Shaping a nanobody against a nucleotidyltransferase substrate binding protein

A helical surface that mixes nonpolar and charged side chains poses an awkward problem: a binder must cover the hydrocarbon without stripping water from charges it cannot pair. The target here, a nucleotidyltransferase substrate binding protein from Pseudomonadota, presented such a surface to a nanobody. All structures and binding effects described below were predicted by computation, and none was measured experimentally.

Target sequence: MSELSFEALELSIAALEQGLIEHEQYPQLLTVRDGVIQRFEIAMDVSRQLMIRVLKEVFSLDAASAQKDTIREAAKFGLIADAEAWMGHLAARNRTSHTYDSEIAEQVFSHIPSFLPDARDLLQRLRTHAA

Starting nanobody: EVQLVESGGRLVRTGGSLRLSCAASGRTDGIAILGWFRQAPGKEREVVAAIFWDGGQTWHADFVKGRFTISRDNAKNTVYLQMNSLKPEDTAVYYCAALSSNDDTGEVPLYWGQGTQVTVSS

Computed backbone of the complex, before any changes:
């Protein structure tokens, strides 16, 4: 099944929200924190993937431009409100490969709550443009 | 490429119980999250429950909390949805879906099963 659908983003946001709730209950457990970081990785990757697909399939942007300049193009076409905020989310996602370092893991983790409202906004905008 | 096959949907009476199964096959090593969705006639598809492949942690939507339980049989690559205290409002086609991560390409595709009909009679 390869239809354009937004349930992947919906599922990944739900997973991330539940991870943050669990972390509030067990803030000292590094396995819980690391699980939240993993769910952020997934949600950010799904977000970028869906931006690319909508740019290509709804707005007819060529594949190279959609992949190379995803966030700038997504902002240009109204899929996201704040390109600079999303560049910050991307930077945090890229740092997840270094979260074996606990200071980096805490920096990435502290960023994640700011991503959630932007991910929810993206989901709403994706549904509007593909409706 | 993940294939998902649901089974177990049938007609049950209000208050009854039913267990749905979702068998995953193909390239299952990349599954990150598996979820159950449902779609009633004329309504949007909605997420019901999810299980996280690595840790086995589960999540349930509020409207099924305490009645439905998602679980996994690791040996069989099978995920279950145990549905208790069924109501007519639970009548829907139930789908399993798997969110798969592929680090080689950065793609995170979502795979769907064919669906299984659950009907709860008064």
């Amino acid at each position: 099944m390869s239809e354009l659908s937004f349930e992947a983003l919906e599922l990944s946001i739900a997973a991330l929200e539940q991870g943050l709730i669990e972390h509030e209950q067990y803030p000292q457990l590094l396995t819980v924190r690391d699980g939240v970081i993993q769910r952020f990785e997934i949600a950010m990757d799904v977000s970028r993937q869906l931006m690319i697909r909508v740019l290509k399939e709804v707005f007819s942007l060529d594949a190279a431009s959609a992949q190379k300049d995803t966030i700038r193009e997504a902002a240009k076409f109204g899929l996201i409100a704040d390109a600079e905020a999303w560049m910050g989310h991307l930077a945090a996602r890229n740092r997840t490969s270094h979260t074996y370092d606990s200071e980096i893991a805490e920096q990435v983790f502290s960023h994640i709550p700011s991503f959630l409202p932007d991910a929810r906004d993206l989901l709403q905008r994706l549904r509007t443009h593909a409706a | 490429e993940v294939q998902l096959v649901e089974s177990g949907g049938r007609l049950v009476r209000t208050g009854g119980s039913l267990r749905l199964s979702c068998a995953a096959s193909g390239r299952t090593d990349g599954i990150a999250i598996l979820g159950w969705f449902r779609q009633a006639p004329g309504k949007e598809r909605e997420v019901v429950a999810a299980i996280f492949w690595d840790g086995g942690q589960t999540w349930h939507a509020d409207f099924v909390k305490g009645r439905f339980t998602i679980s996994r049989d690791n040996a069989k690559n099978t995920v279950y949805l145990q549905m208790n205290s069924l109501k007519p409002e639970d009548t829907a086609v139930y789908y399993c879906a798997a969110l798969s991560s592929n680090d080689d390409t950065g793609e995170v595709p979502l795979y769907w099963g064919q669906g299984t009909q659950v009907t709860v009679s008064s």

Residues are numbered sequentially along each chain, without an antibody numbering scheme. At the start, binder I33 in CDR1 lay against target L11 and A15. In CDR2, F52, Q57 and W59 covered target A14, A15, E22 and R39, while L99, V108 and L110 in CDR3 spanned target E7, A8, D45, V46 and Q49. Framework residues F37, V47 and W112 met target E7, E10 and L11. Each variant was made from the current lead, meaning the best design up to that point, and compared with it.

The CDR3 replacement D103->R ranked far higher and became the current lead. The aspartate had no lasting partner, whereas arginine lay against target E41 and formed a salt bridge with it. Binder S101 also gained contact with target I42, and binder V108 with target Q49. A long, positive side chain probably suited this acidic spot much better than a short, negative one.

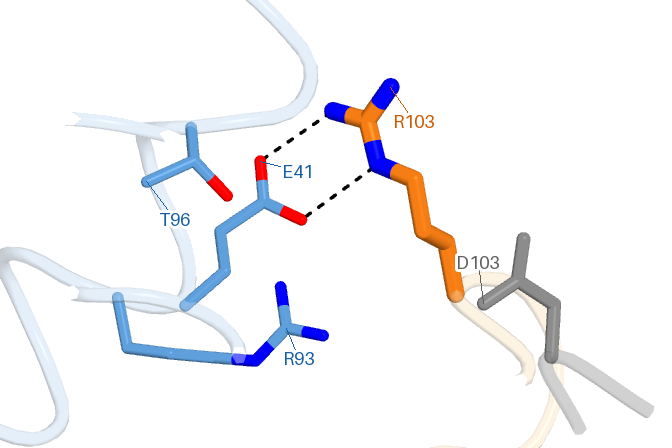
Binder D103->R beside target E41, R93 and T96, with the old side chain gray, the new one orange and target residues blue. The close-ups each come from a single predicted structure, whose polar contacts are dashed; the text counts only contacts that most of the models share.

I33->F, in CDR1, was computed to be unfavorable and was dropped. In the current lead the isoleucine touched target L11, and the ring extended this to S12 and A15. However, binder Q57 and W59 lost their hold on target Q18. The extra bulk may have displaced CDR2, so that a local gain cost more elsewhere.

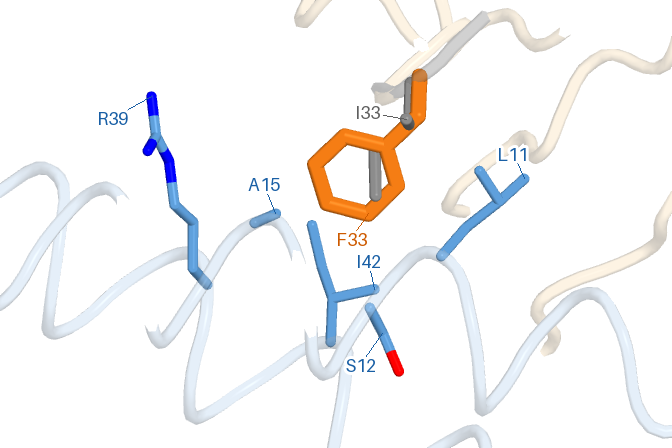
Binder I33->F among target L11, S12, A15, R39 and I42.

With T58->A in CDR2, the design ranked higher, and alanine was carried forward. Both side chains only grazed target Q18, so the benefit was probably indirect. Binder D54 gained a salt bridge to target R39, while binder Q57 traded hydrogen bonds with target R39 and the Q18 backbone for bonds to the Q18 side chain and, through its own backbone, E22.

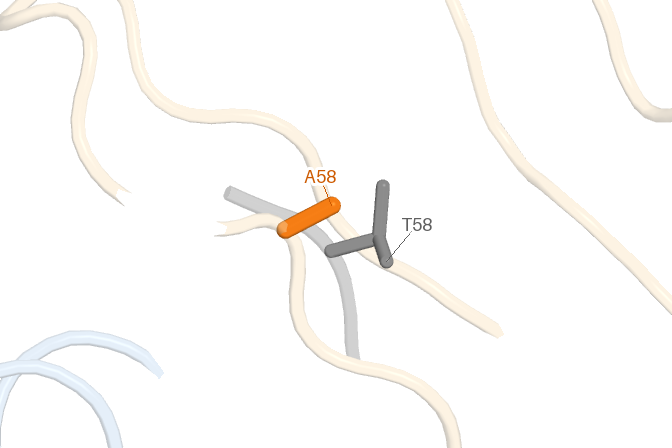
Binder T58->A, with no target residue near enough to be drawn.

The CDR3 variant L110->V ranked lower, so leucine stayed. Valine still reached target A8 but no longer E7. Binder L99 shifted from target V46 to A8 and L11, and binder V108 stopped resting against target Q49. The shorter side chain apparently filled this space less well and let the loop settle differently.

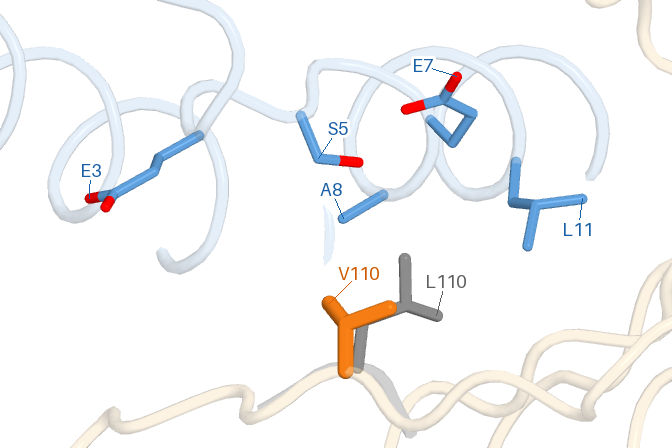
Binder L110->V with target E3, S5, E7, A8 and L11.

L99->K, also in CDR3, was computed to be strongly unfavorable and was discarded. Leucine had rested on target V46, but the lysine variant could not be placed reliably on the target, leaving no new contacts to read. A likely cause was the cost of burying a charge in largely nonpolar surroundings.

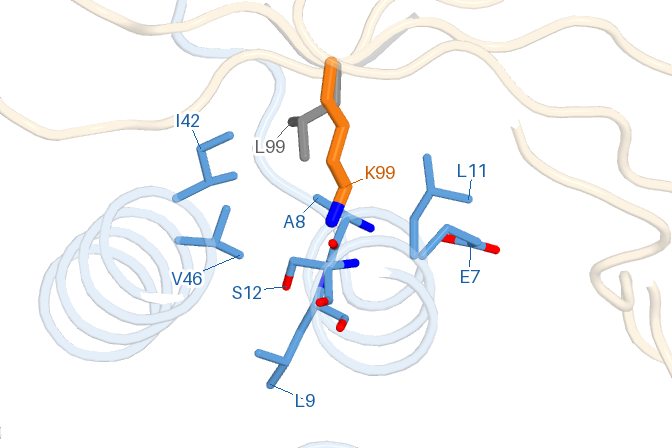
Binder L99->K, laid onto the earlier design's pose, with target E7, A8, L9, L11, S12, I42 and V46.

The design carrying V108->K in CDR3 ranked lower and was set aside. Lysine kept valine's contacts with target D45, V46 and Q49, reached I42 and formed a salt bridge with D45. Meanwhile, binder R103 lost its salt bridge to target E41, and binder S101 left target I42. The new ion pair seems not to have repaid the disturbance to the rest of the loop.

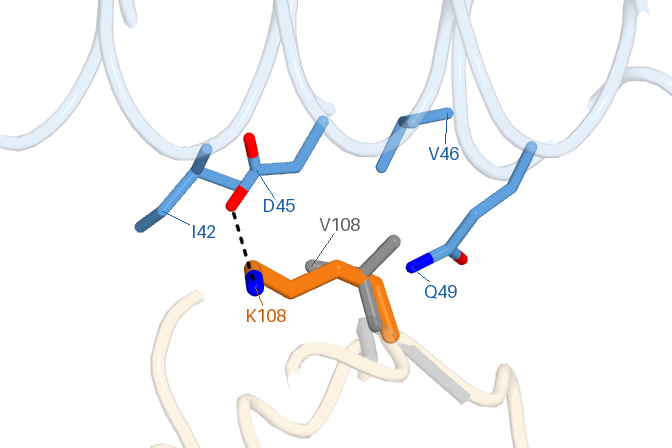
Binder V108->K beside target I42, D45, V46 and Q49.

At the neighboring position, P109->D was computed to be favorable and entered the current lead. Proline had made no consistent contact, while aspartate hydrogen-bonded to S2 near the target's amino terminus. Binder V108 also gained target L4, binder R103 gained target Q38, and binder I33 gained target S12. The new bond, release of proline's backbone constraint, or both could have helped.

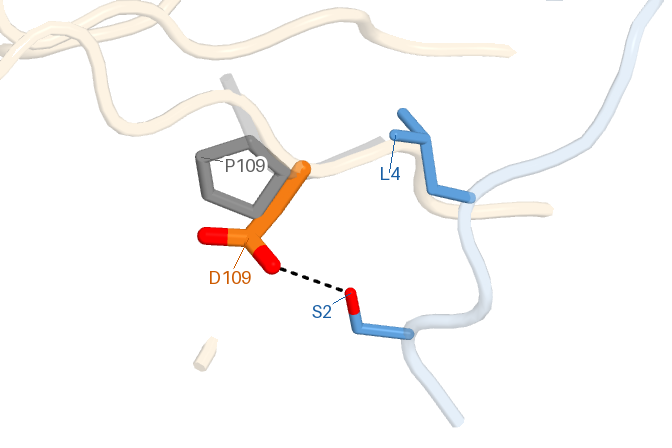
Binder P109->D near target S2 and L4.

G55->D and Q57->S in CDR2, made together with L99->I in CDR3, ranked higher, and all three were kept. Where glycine had no regular partner, D55 formed a salt bridge with target R39, although it also approached the like charge of target E22. Glutamine had engaged target Q18, E22 and Q25; the smaller serine hydrogen-bonded to E22 and R39. Isoleucine lay on target A8, L11 and S12 in place of leucine's contact with V46, and binder S101 lost target I42. Better polar pairing and a better nonpolar fit were both plausible, but no single replacement could be credited.

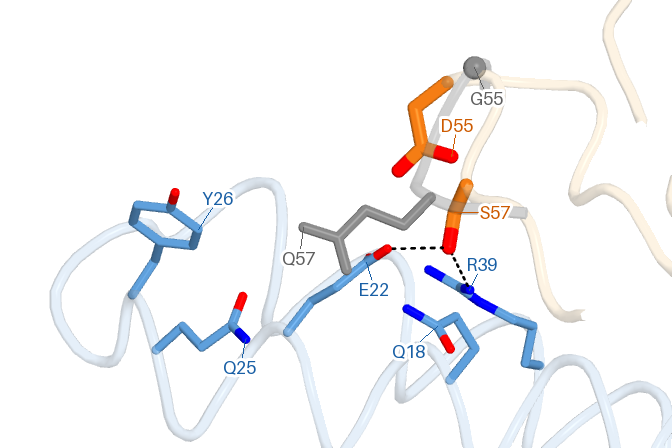
Binder Q57->S and G55->D with target Q18, E22, Q25, Y26 and R39.

L34->W in CDR1 left the ranking essentially unchanged and was not adopted. Despite its size, tryptophan only brushed target L11, as leucine had, which suggested that this side chain pointed mostly away from the interface. Binder S101 regained target I42, while binder I99 and L110 lost target S12 and E7, respectively.

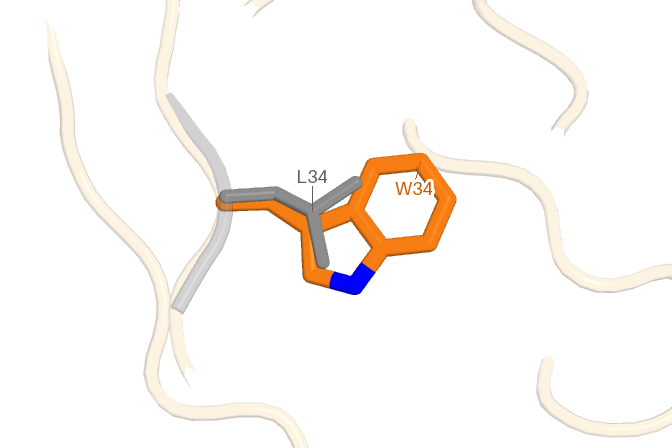
Binder L34->W, with no target residue within drawing range.

The CDR3 replacement L110->R ranked far lower and was rejected. Leucine had nestled against target L4, E7 and A8, and with arginine no dependable binding arrangement emerged. Taken with the valine result, this suggested a need for both leucine's reach and its nonpolar character, even with an acidic target residue close by.

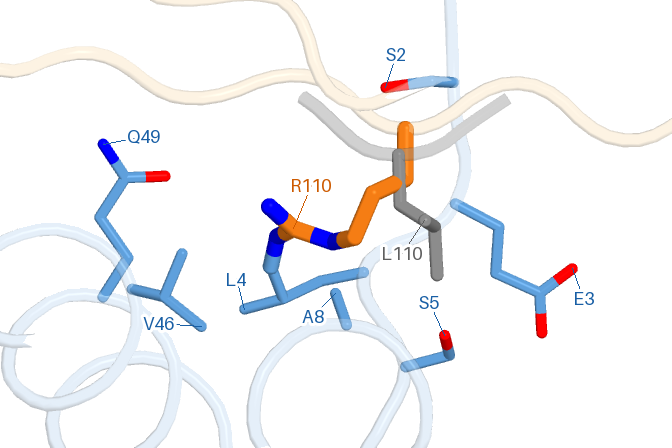
Binder L110->R with target S2, E3, L4, S5, A8, V46 and Q49.

A97->V, at the base of CDR3, was computed to be neutral, and alanine remained. Valine made proper contact with target L11, which alanine had scarcely reached. Other binder side chains already covered that leucine, so there may have been little left to gain.

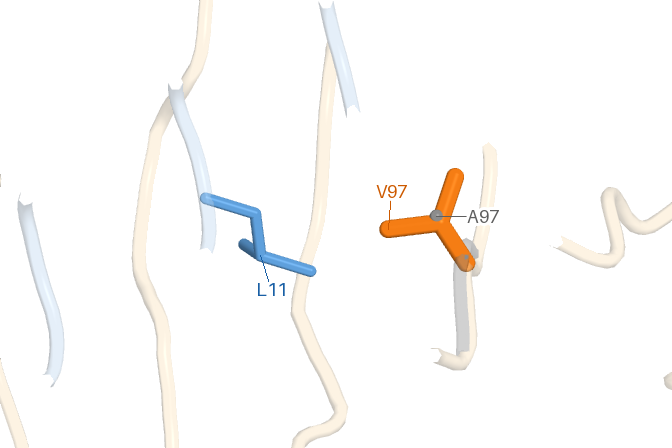
Binder A97->V beside target L11.

The CDR3 variant G106->E ranked level with the current lead and did not replace it. The backbone hydrogen bond to target Q49 survived, and glutamate added contact with target D45 and R93. Repulsion from the nearby D45 carboxylate may have offset that gain, or the added contact may simply have been worth little.

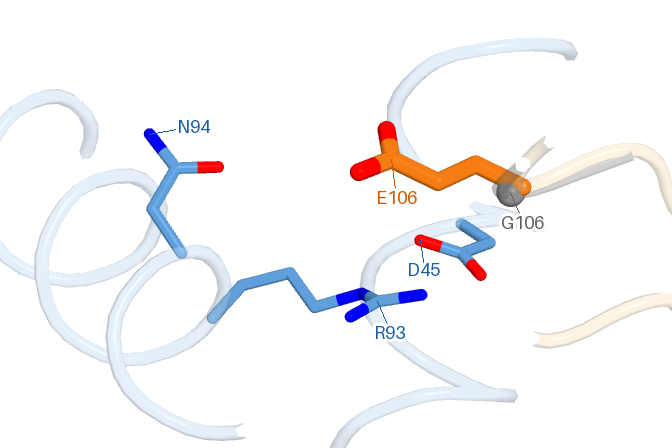
Binder G106->E near target D45, R93 and N94.

In CDR2, D54->S made no clear difference to the ranking and was not retained. The aspartate no longer had a stable partner in the current lead, where binder D55 paired with target R39, and serine only skimmed target Q38. The charge at binder position 54 therefore appeared dispensable.

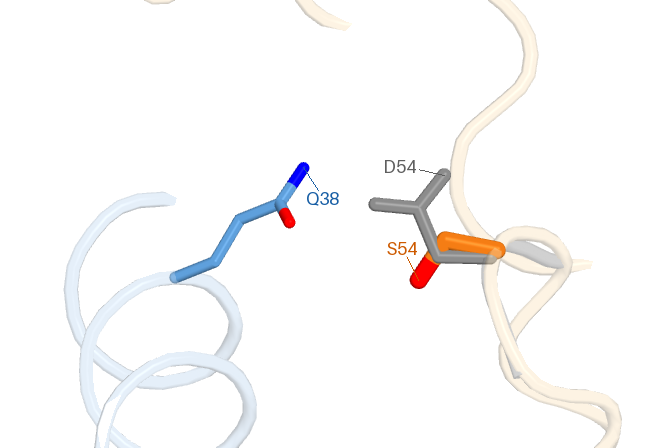
Binder D54->S beside target Q38.

I99->W in CDR3 was computed to be highly unfavorable, so isoleucine stayed. It had fitted against target A8, L11 and S12, whereas the tryptophan variant gave no trustworthy model of the complex. The indole was probably too large for the space. Together with the lysine result, this pointed to limits on size as well as charge.

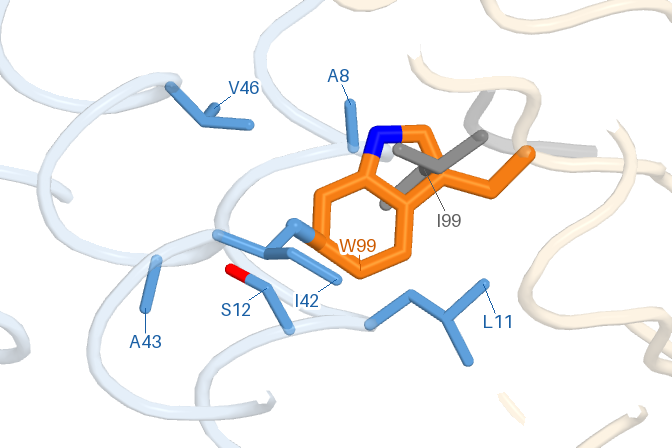
Binder I99->W among target A8, L11, S12, I42, A43 and V46.

With G106->R in CDR3, the design ranked about the same, and glycine was kept. Arginine preserved the backbone bond to target Q49, lay against D45 and R93 and hydrogen-bonded to N94, but brought its positive charge near that of target R93. Since neither charge helped here, the mixed charges on this part of the target may have balanced attraction with repulsion.

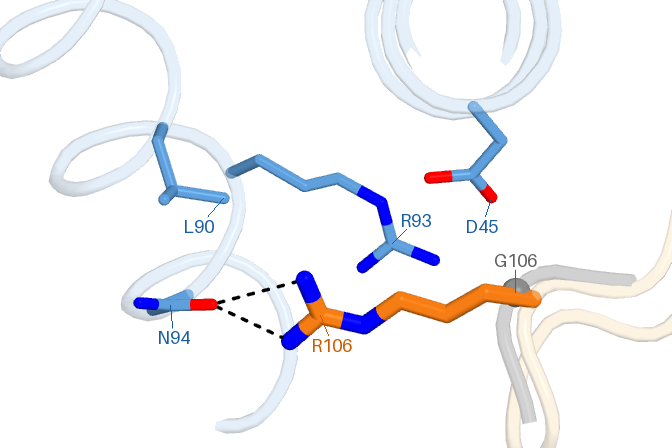
Binder G106->R with target D45, L90, R93 and N94.

Combining D54->S and S57->P in CDR2 with Y111->F in CDR3 gave a variant that ranked lower and was dropped. Binder position 54 stayed out of contact, and phenylalanine touched target S2 as tyrosine had. Proline rested on target Q18 and E22 but lacked serine's hydrogen bonds to E22 and R39. Elsewhere, binder F52 gained target I42, and binder D55 no longer sat close to target E22. The lost hydrogen bonds were a plausible cause of the decline, although proline was never tested alone.

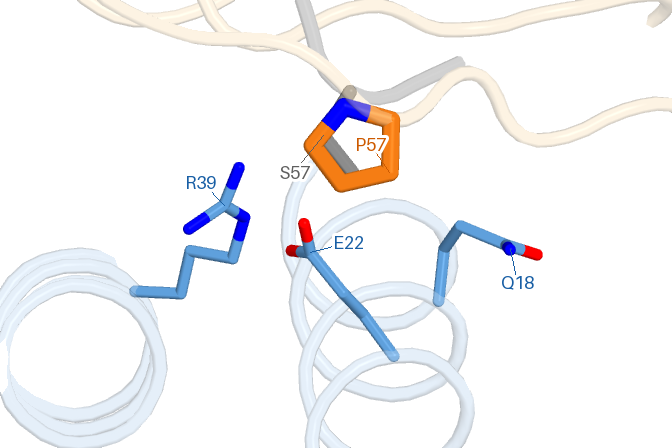
Binder S57->P with target Q18, E22 and R39.

F52->L in CDR2, together with I99->G and G106->Y in CDR3, ranked far lower, and none was kept. In the current lead, binder F52 covered target G35, Q38 and R39, binder I99 met target A8, L11 and S12, and the binder G106 backbone bonded to target Q49. The variant's placement was too uncertain to interpret. Shrinking two nonpolar side chains could have hollowed out the interface, but their effects could not be separated from each other or from the tyrosine's.

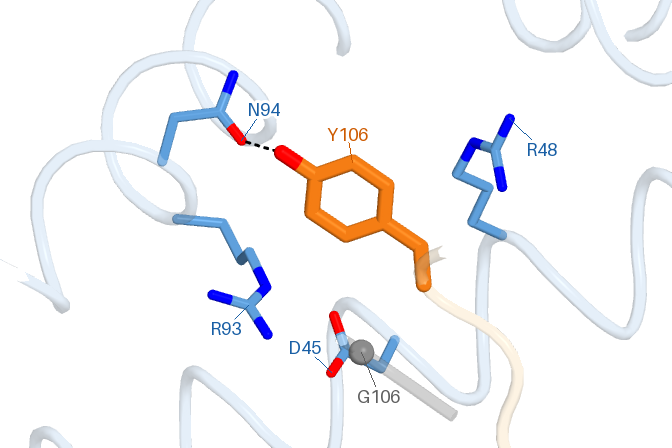
Binder G106->Y near target D45, R48, R93 and N94.

F52->Y in CDR2 was computed to be neither favorable nor unfavorable, leaving the current lead in place. The ring still covered target G35, Q38 and R39, and tyrosine added a hydrogen bond to Q38. Binder S101 gained target I42, but binder D55 lost its salt bridge to target R39, so the changes may have cancelled.

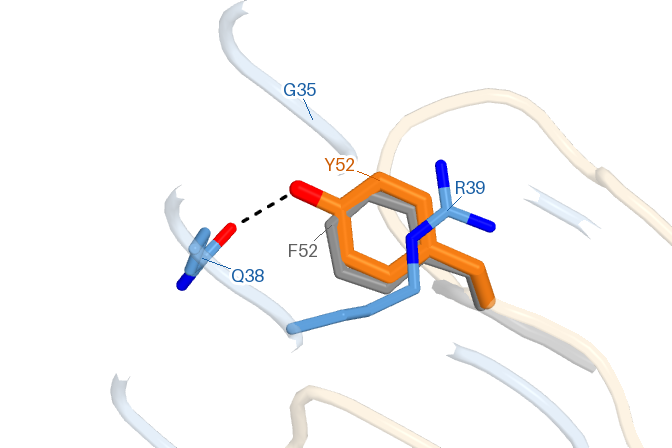
Binder F52->Y beside target G35, Q38 and R39.

The best design overall carried G55->D, Q57->S, T58->A, L99->I, D103->R and P109->D. It ranked far higher than the start, and its interface was predicted with confidence.

Final nanobody: EVQLVESGGRLVRTGGSLRLSCAASGRTDGIAILGWFRQAPGKEREVVAAIFWDDGSAWHADFVKGRFTISRDNAKNTVYLQMNSLKPEDTAVYYCAAISSNRDTGEVDLYWGQGTQVTVSS

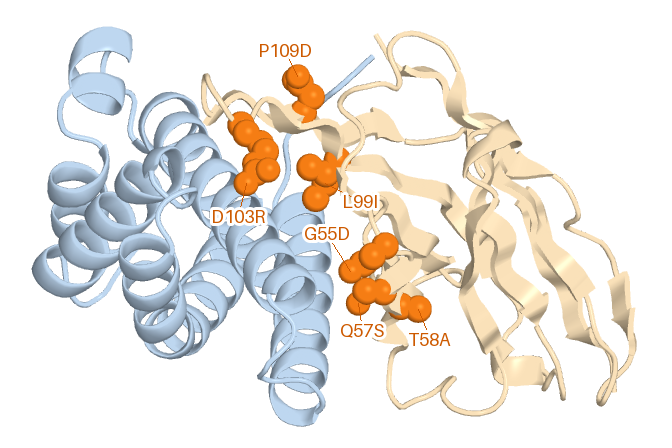
The whole final complex, with the target pale blue, the binder pale orange and side chains that differ from the start shown as orange spheres.

Against this target, the predictions favored a closely fitted nonpolar center bordered by polar partners. Binder I33, I99, V108 and L110, supported by framework F37, covered target L4, A8, L11, I42 and V46, and those four loop positions did best with medium-sized aliphatic side chains. Around them, the predictions favored arginine at binder position 103 to pair with target E41, and accepted phenylalanine or tyrosine at 52. Binder D55 and S57 offered polar partners to target R39, though they were favored only as a group with I99. Alanine at binder 58 and aspartate at 109 also helped, perhaps through loop shape, since neither was a firm contact in the final model.

The changes to avoid were large rings at binder 33 or 99, positive charge at 99, 108 or 110, a shorter side chain at 110 and, less certainly, proline at 57. The single replacements at binder 34, 54, 97 and 106 made little difference. An added contact did not by itself improve predicted binding, and had to be weighed against whatever it disturbed.